Designing a minibinder against a HigA family antidote protein

The binder covers a mostly helical surface of a bacterial addiction module antidote protein of the HigA family. Valines and leucines form a hydrophobic patch there, bordered by charged side chains and an arginine-bearing N-terminal loop.

Target sequence: MRRVAHPGVVLRRHLGLAGMNASALARKLNVPPNRVTSILNGKRAITGDTALRLAHFFQTDPEVWLRLQTEYDLYVASKQYSQEIKALPTIGAGEDASRGCTV

Starting binder, 91 residues: SPEEELAKLLEELKKIVEGMDPKQLGKAIKEALKSVAEALQLESTQAKLAIAMATAKAAKKAMKEADPEKYRKLIKMLEEIERLLKKLFNQ

Co-folded model of the target and the binder:
Amino acid sequence: MRRVAHPGVVLRRHLGLAGMNASALARKLNVPPNRVTSILNGKRAITGDTALRLAHFFQTDPEVWLRLQTEYDLYVASKQYSQEIKALPTIGAGEDASRGCTV
Amino acid sequence: SPEEELAKLLEELKKIVEGMDPKQLGKAIKEALKSVAEALQLESTQAKLAIAMATAKAAKKAMKEADPEKYRKLIKMLEEIERLLKKLFNQ
């Protein structure tokens, strides 16, 4: 599975392009500074509230931040639980194999 | 396809940038070109597409602040690049 970056990598690039540090962004977003720094360091997820604030400030679509987070969350979960998940049943598997034979 | 349209715009933009004074806005545009080219690779990720959208937006802003009439064509090209990148991001 290809490595997926935490959304903080993209946020760090936005800060670099804007010439801003984390404290300045936190003031502009009216959030605690540790929320921004934790996201930048990959320690905190971007939630809907934060995604809306980032999208407003940077004038991007709000879905950009949540899609990046979703991709990261699936990557992490896949690395941790892939083998366990593959062992789980799927809907309809083995339920009616005999039904196909009557055709 | 969006990939083909974007590749065409990238080539047109490269030619225009070659004619620009490298000390003016060339740095911002070269950074955007690099990011868009990376996003077009077969193994591109959503993060690369998001970064390319951000760099294109930053280059567009720099041109609007410097001289929107002088850079009108480049601004329109960057707007189209952002549109295509968004389309790829949402696929």

All structures and binding outcomes here are computational predictions, and none comes from an assay.

The binder's third helix lays Ala50, Ile51, Ala54, Thr55 and Ala58 across target Val10, Arg13, His14, Leu17 and Leu68. From its fourth helix, Phe89 rests on target Val64, Arg67 and Leu68. Salt bridges join binder Glu31 to target Arg13 and binder Lys86 to target Asp61. Each step makes replacements in the running best binder, initially this starting design.

In step 1, A47M/A50G/K86R, when placed in the running best, shifts predicted binding very unfavorably. The variant cannot be placed reliably on the target, so only the old contacts offer clues. Glycine removes the methyl group that binder Ala50 sets against target Val10 and Leu68 and may loosen the helix, while methionine may crowd the same patch.

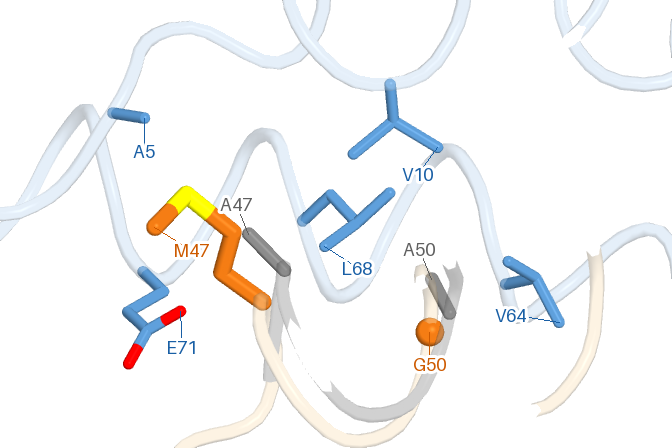
A47M and A50G overlaid on the earlier pose near target Val10 and Leu68, with old side chains gray, new ones orange and target residues blue. Dashes in these pictures mark polar contacts in a single prediction; a bond that most other predictions lack is treated as absent in the text.

With the running best as the baseline, S35A/K57H/K86R in step 2 sharply lowers predicted affinity. No dependable complex emerges. Binder Lys57 normally hydrogen bonds to the backbone of target Phe58 and Gln59, which the shorter histidine may not reach, though its share of the loss is unknown.

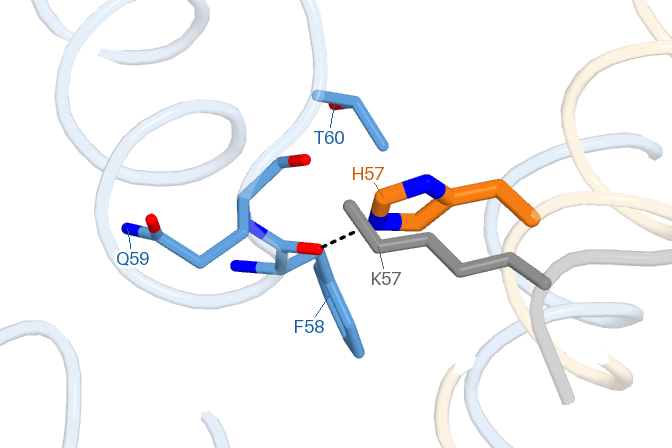
K57H beside target Phe58, Gln59 and Thr60.

Should Q46L/T55I/K86R be adopted in step 3, the target is expected to be held about as tightly. Binder Leu46 lies against target Glu71 as the glutamine does, Ile55 adds contact with target Arg13, and Phe89 gains a backbone hydrogen bond to target Arg67. Losing the salt bridges to target Asp61 and Arg13 may offset this. The variant is not kept.

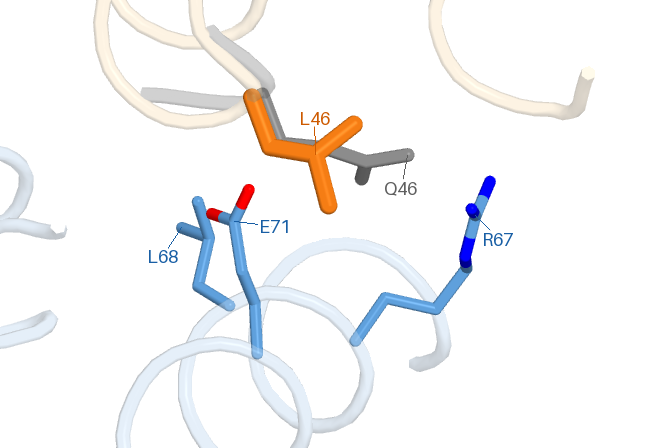
Q46L beside target Arg67, Leu68 and Glu71.

The S35V/T55I/K57S variant of step 4 shows poorer predicted binding. Binder position 35 still only grazes target Arg13, and position 55 still meets target Leu17. Ser57, however, loses the lysine's hydrogen bonds to the target backbone, the likeliest cause.

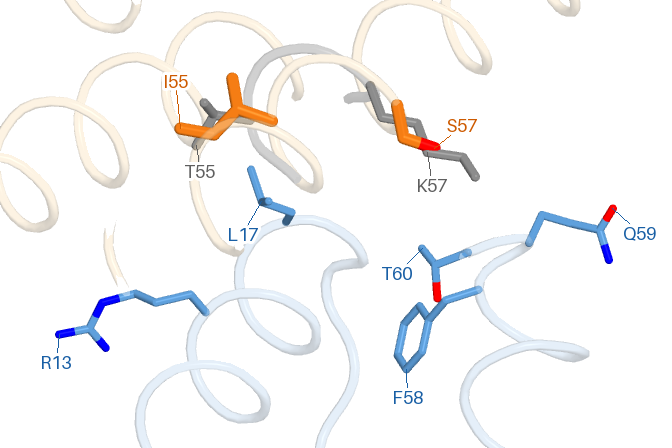
K57S and T55I with target Arg13, Leu17, Phe58 and Gln59.

In step 5, E31R/L42Q/I51V shifts modelled binding far in the unfavorable direction, leaving no trustworthy placement. Arginine in the binder's second helix puts a positive charge where glutamate pairs with target Arg13, so repulsion is plausible. Valine also shortens a side chain that covers target Val10.

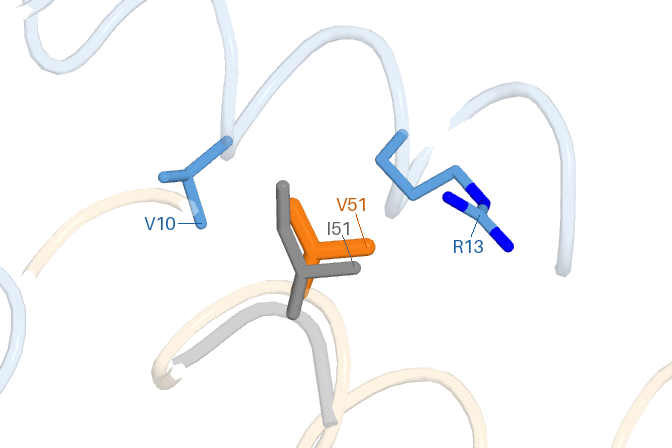
I51V overlaid on the earlier pose beside target Val10 and Arg13.

Against the same baseline, E31V/K57S/F89V in step 6 greatly lowers computed affinity. The binder's position becomes uncertain, perhaps because it gives up a salt bridge, hydrogen bonds to the target backbone and an aromatic contact all at once.

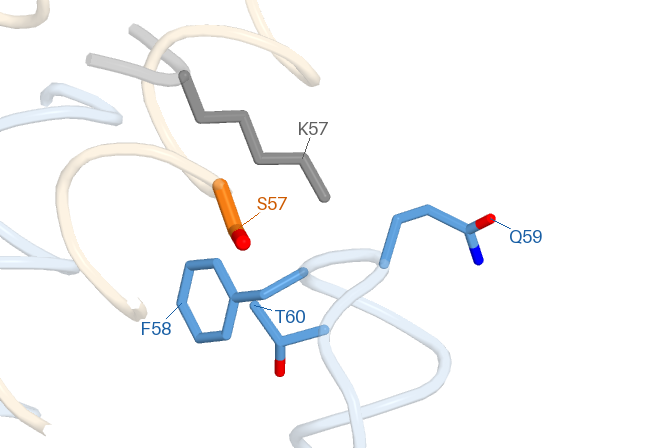
K57S beside target Phe58, Gln59 and Thr60.

Should T45N/F89L/N90D be adopted in step 7, the predicted hold on the target will be much weaker. No convincing complex forms. Leucine may cover target Val64, Arg67 and Leu68 less fully than the phenyl ring, and the contact of binder Thr45 with target Arg2 may also suffer.

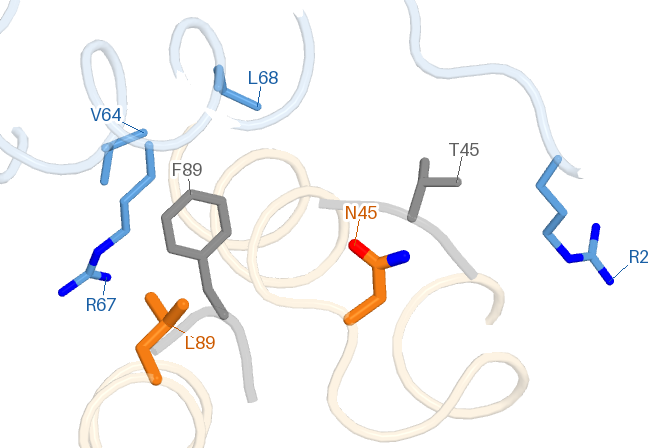
F89L and T45N with target Arg2, Val64, Arg67 and Leu68.

The A47V/K57L/F89W variant of step 8 shows far poorer modelled binding, again without a reliable placement. A leucine side chain cannot donate the hydrogen bonds of binder Lys57, and tryptophan may be too bulky for the site that Phe89 fills.

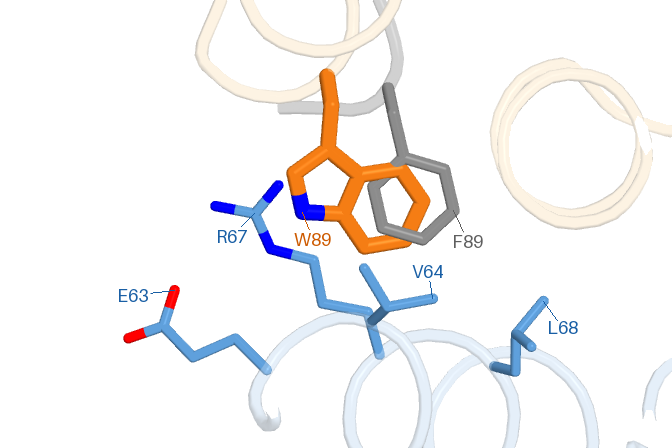
F89W among target Glu63, Val64, Arg67 and Leu68.

Placing S44E/F89P/N90T in the running best in step 9 brings a large unfavorable shift in predicted binding. The bound arrangement is unresolved, but proline removes the aromatic ring and probably distorts the end of the binder's fourth helix.

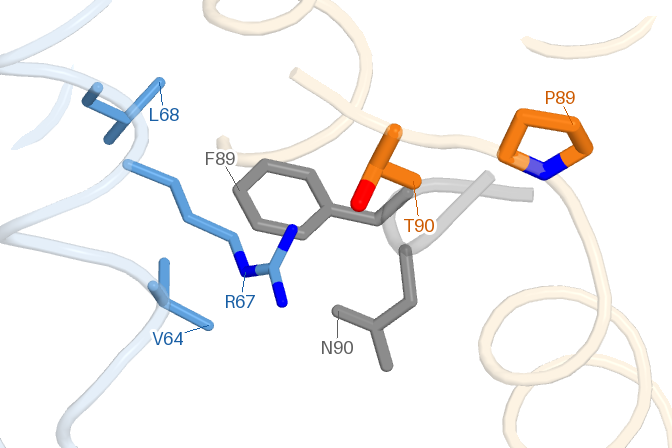
F89P and N90T overlaid on the earlier pose near target Val64, Arg67 and Leu68.

With the starting design still the baseline, L42E/Q46L/A58S in step 10 greatly raises predicted affinity and becomes the running best. Binder Leu46, early in the third helix, now lies against target Arg67 as well as Glu71 and makes a backbone hydrogen bond to the latter. Leucine plausibly suits the hydrocarbon stems of these charged residues. Binder Glu42 only brushes target Arg2, though an acidic loop may complement the basic N-terminus, and Ser58 keeps the contact with target Leu17. As in step 3, binder Phe89 gains its backbone bond and Glu31 loses its salt bridge. Since that step also includes Q46L and brings no gain, leucine alone cannot take the credit.

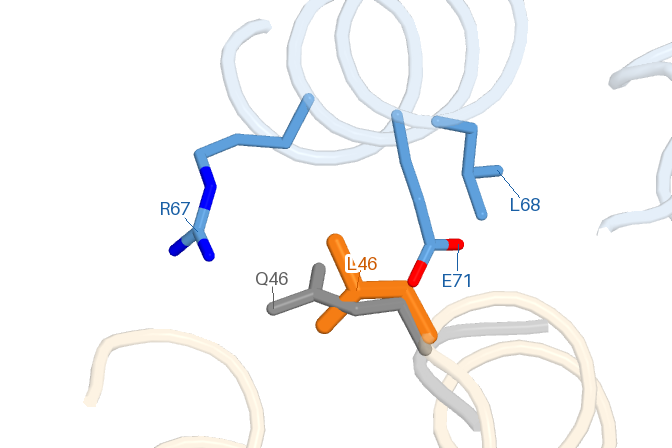
Q46L with target Arg67, Leu68 and Glu71.

Should P2K/S35G/M77Q be adopted in step 11, the target is predicted to be held more tightly, and the set is carried forward. Gly35 gives up the serine's current hydrogen bond to target Arg13, while binder Glu38 settles against that arginine in a salt bridge, perhaps because glycine leaves room. Binder Ser44 gains a hydrogen bond to target Glu71, and Thr55 eases off target Leu17. Binder positions 2 and 77 make no lasting contact before or after.

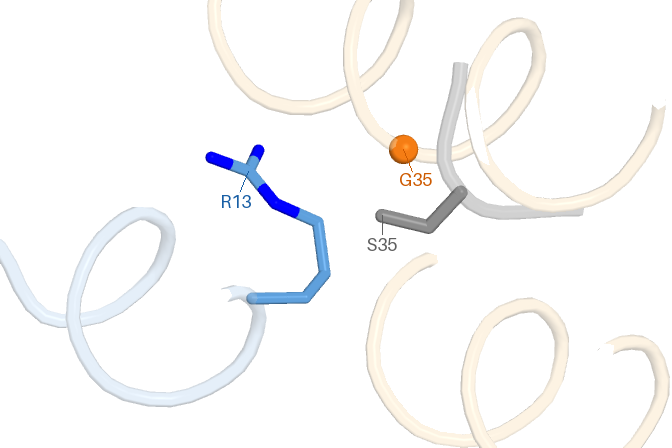
S35G beside target Arg13, with the old binder overlaid on the new pose.

The E3D/K57H/N90D variant of step 12 shows essentially unchanged predicted binding and is set aside. Binder Asp3 gains a salt bridge to target Arg2. This may balance His57 losing the lysine's hydrogen bonds and Asp90 sitting near the like charge of target Glu63.

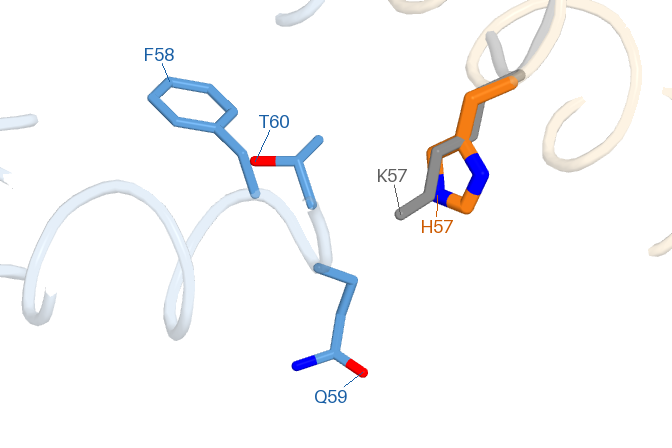
K57H with target Phe58, Gln59 and Thr60.

In step 13, E12Q/T55I/N90D shifts computed binding unfavorably. Binder Ile55 restores close contact with target Leu17, while Gln12 stays off the interface and Asp90 at its edge. Elsewhere, binder Glu38 loses its hold on target Arg13 and Leu46 leaves target Arg67, which may outweigh the added packing.

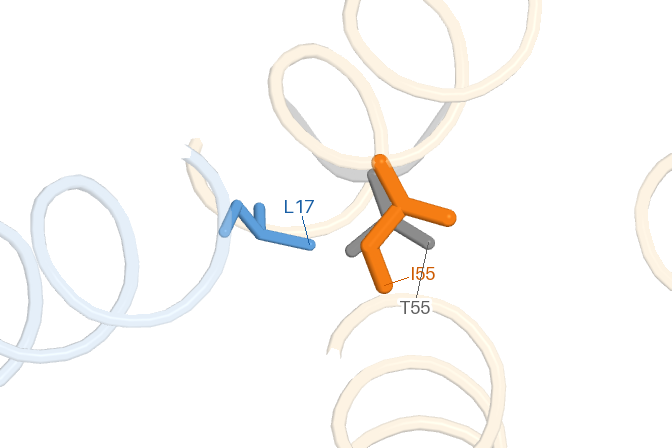
T55I beside target Leu17.

Relative to the running best, V17I/A47V/R83K in step 14 raises predicted affinity and is kept. Binder Val47 lightly touches target Ala5 and Glu71 as well as the alanine's neighbors, target Val10 and Leu68, while binder positions 17 and 83 have no stable contact. The contacts do not readily explain the gain, since binder Ile51 also loses packing against target Val10 and Lys57 its bond to target Phe58.

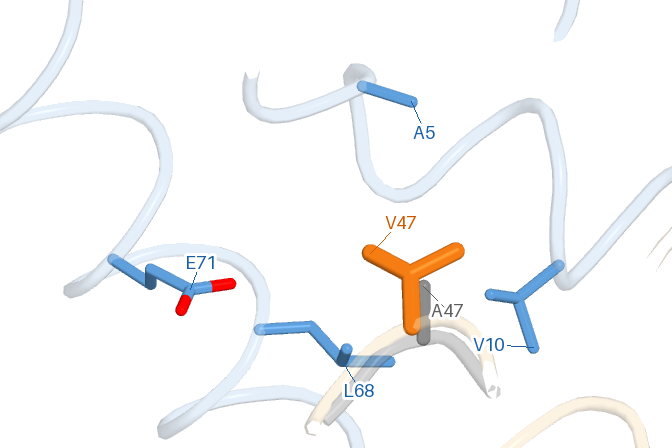
A47V among target Ala5, Val10, Leu68 and Glu71.

Should E42D/I51Y/M53R be adopted in step 15, the target is expected to be held far more weakly. Binder Tyr51 reaches target Val9 and Val10 as well as Arg13, Arg53 pairs with target Asp61, and the salt bridge now made by position 42 moves from target Arg3 to Arg2. However, binder Lys2 and Lys48 approach target Arg67 and Arg2, respectively, and binder Glu43 loses its hydrogen bond to the target's Arg3 backbone. The new contacts may come at the price of repulsion elsewhere.

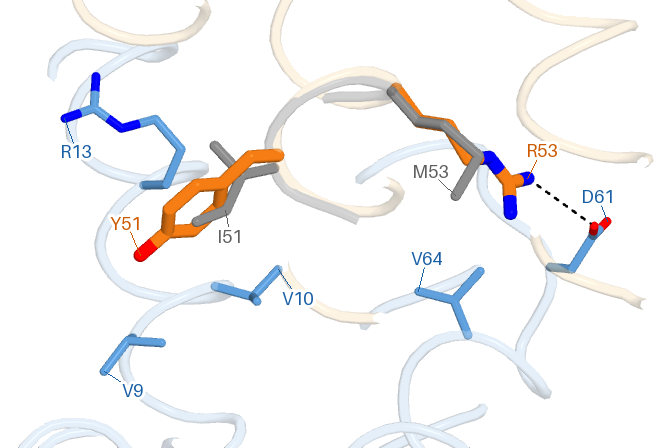
I51Y and M53R with target Val9, Val10, Arg13, Asp61 and Val64.

The E3Y/E38Y/E43V variant of step 16 shows much poorer predicted binding, with no credible bound arrangement. It removes acids that face target arginines. Losing the salt bridge from binder Glu38 to target Arg13 and the side-chain bond from binder Glu43 to the target's Arg3 backbone probably contributes.

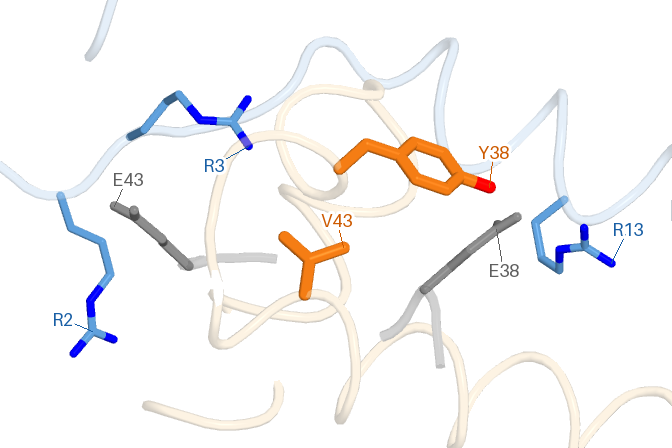
E43V and E38Y overlaid on the earlier pose near target Arg2, Arg3 and Arg13.

In step 17, E31D/A50M/K57R, placed in the running best, shifts modelled binding very unfavorably. Binder Met50 extends the alanine's contacts to target Val64 and Trp65, but its bulk may disturb a close fit. The shorter Asp31 loses the glutamate's bonds to target Arg13, present again in the running best, and Arg57 touches target Gln59 without the lysine's hydrogen bond.

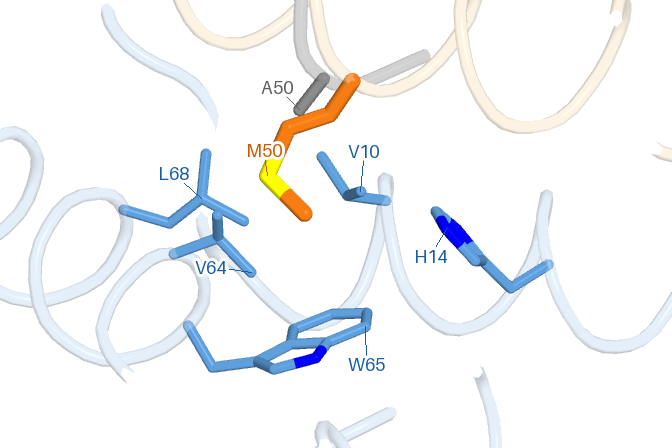
A50M among target Val10, His14, Val64, Trp65 and Leu68.

The best design overall is that of step 14, combining L42E/Q46L/A58S, P2K/S35G/M77Q and V17I/A47V/R83K. It is predicted to bind far better than the start, with a confidently modelled interface.

Final sequence: SKEEELAKLLEELKKIIEGMDPKQLGKAIKEALKGVAEALQEESTLVKLAIAMATAKSAKKAMKEADPEKYRKLIKQLEEIEKLLKKLFNQ

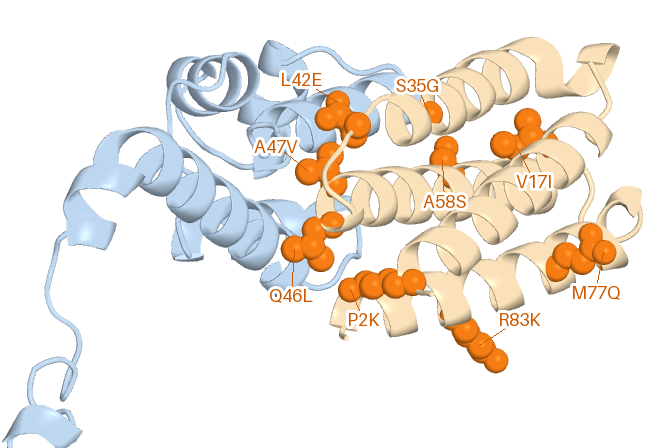
The final complex, with the target pale blue, the binder pale orange and side chains that differ from the start as orange spheres.

Because the replacements come in groups, lessons about single positions are inferences. Over the target's hydrophobic patch, the predictions favor compact binder residues, namely Val47, Ala50, Ile51 and Ala54, flanked by Leu46 against target Glu71 and Ser58 against target Leu17. They favor keeping binder Phe89 on target Val64 and Arg67, and Lys57 within hydrogen-bonding reach of the target's Gln59 backbone. Around the rim they favor glutamates, with binder Glu31 and Glu38 facing target Arg13 and binder Glu42 and Glu43 along target Arg2 and Arg3. They disfavor sets that replace Phe89, put glycine at binder position 50, enlarge positions 50 or 51, strip away the rim's acids or bring positive charge near the target's arginines.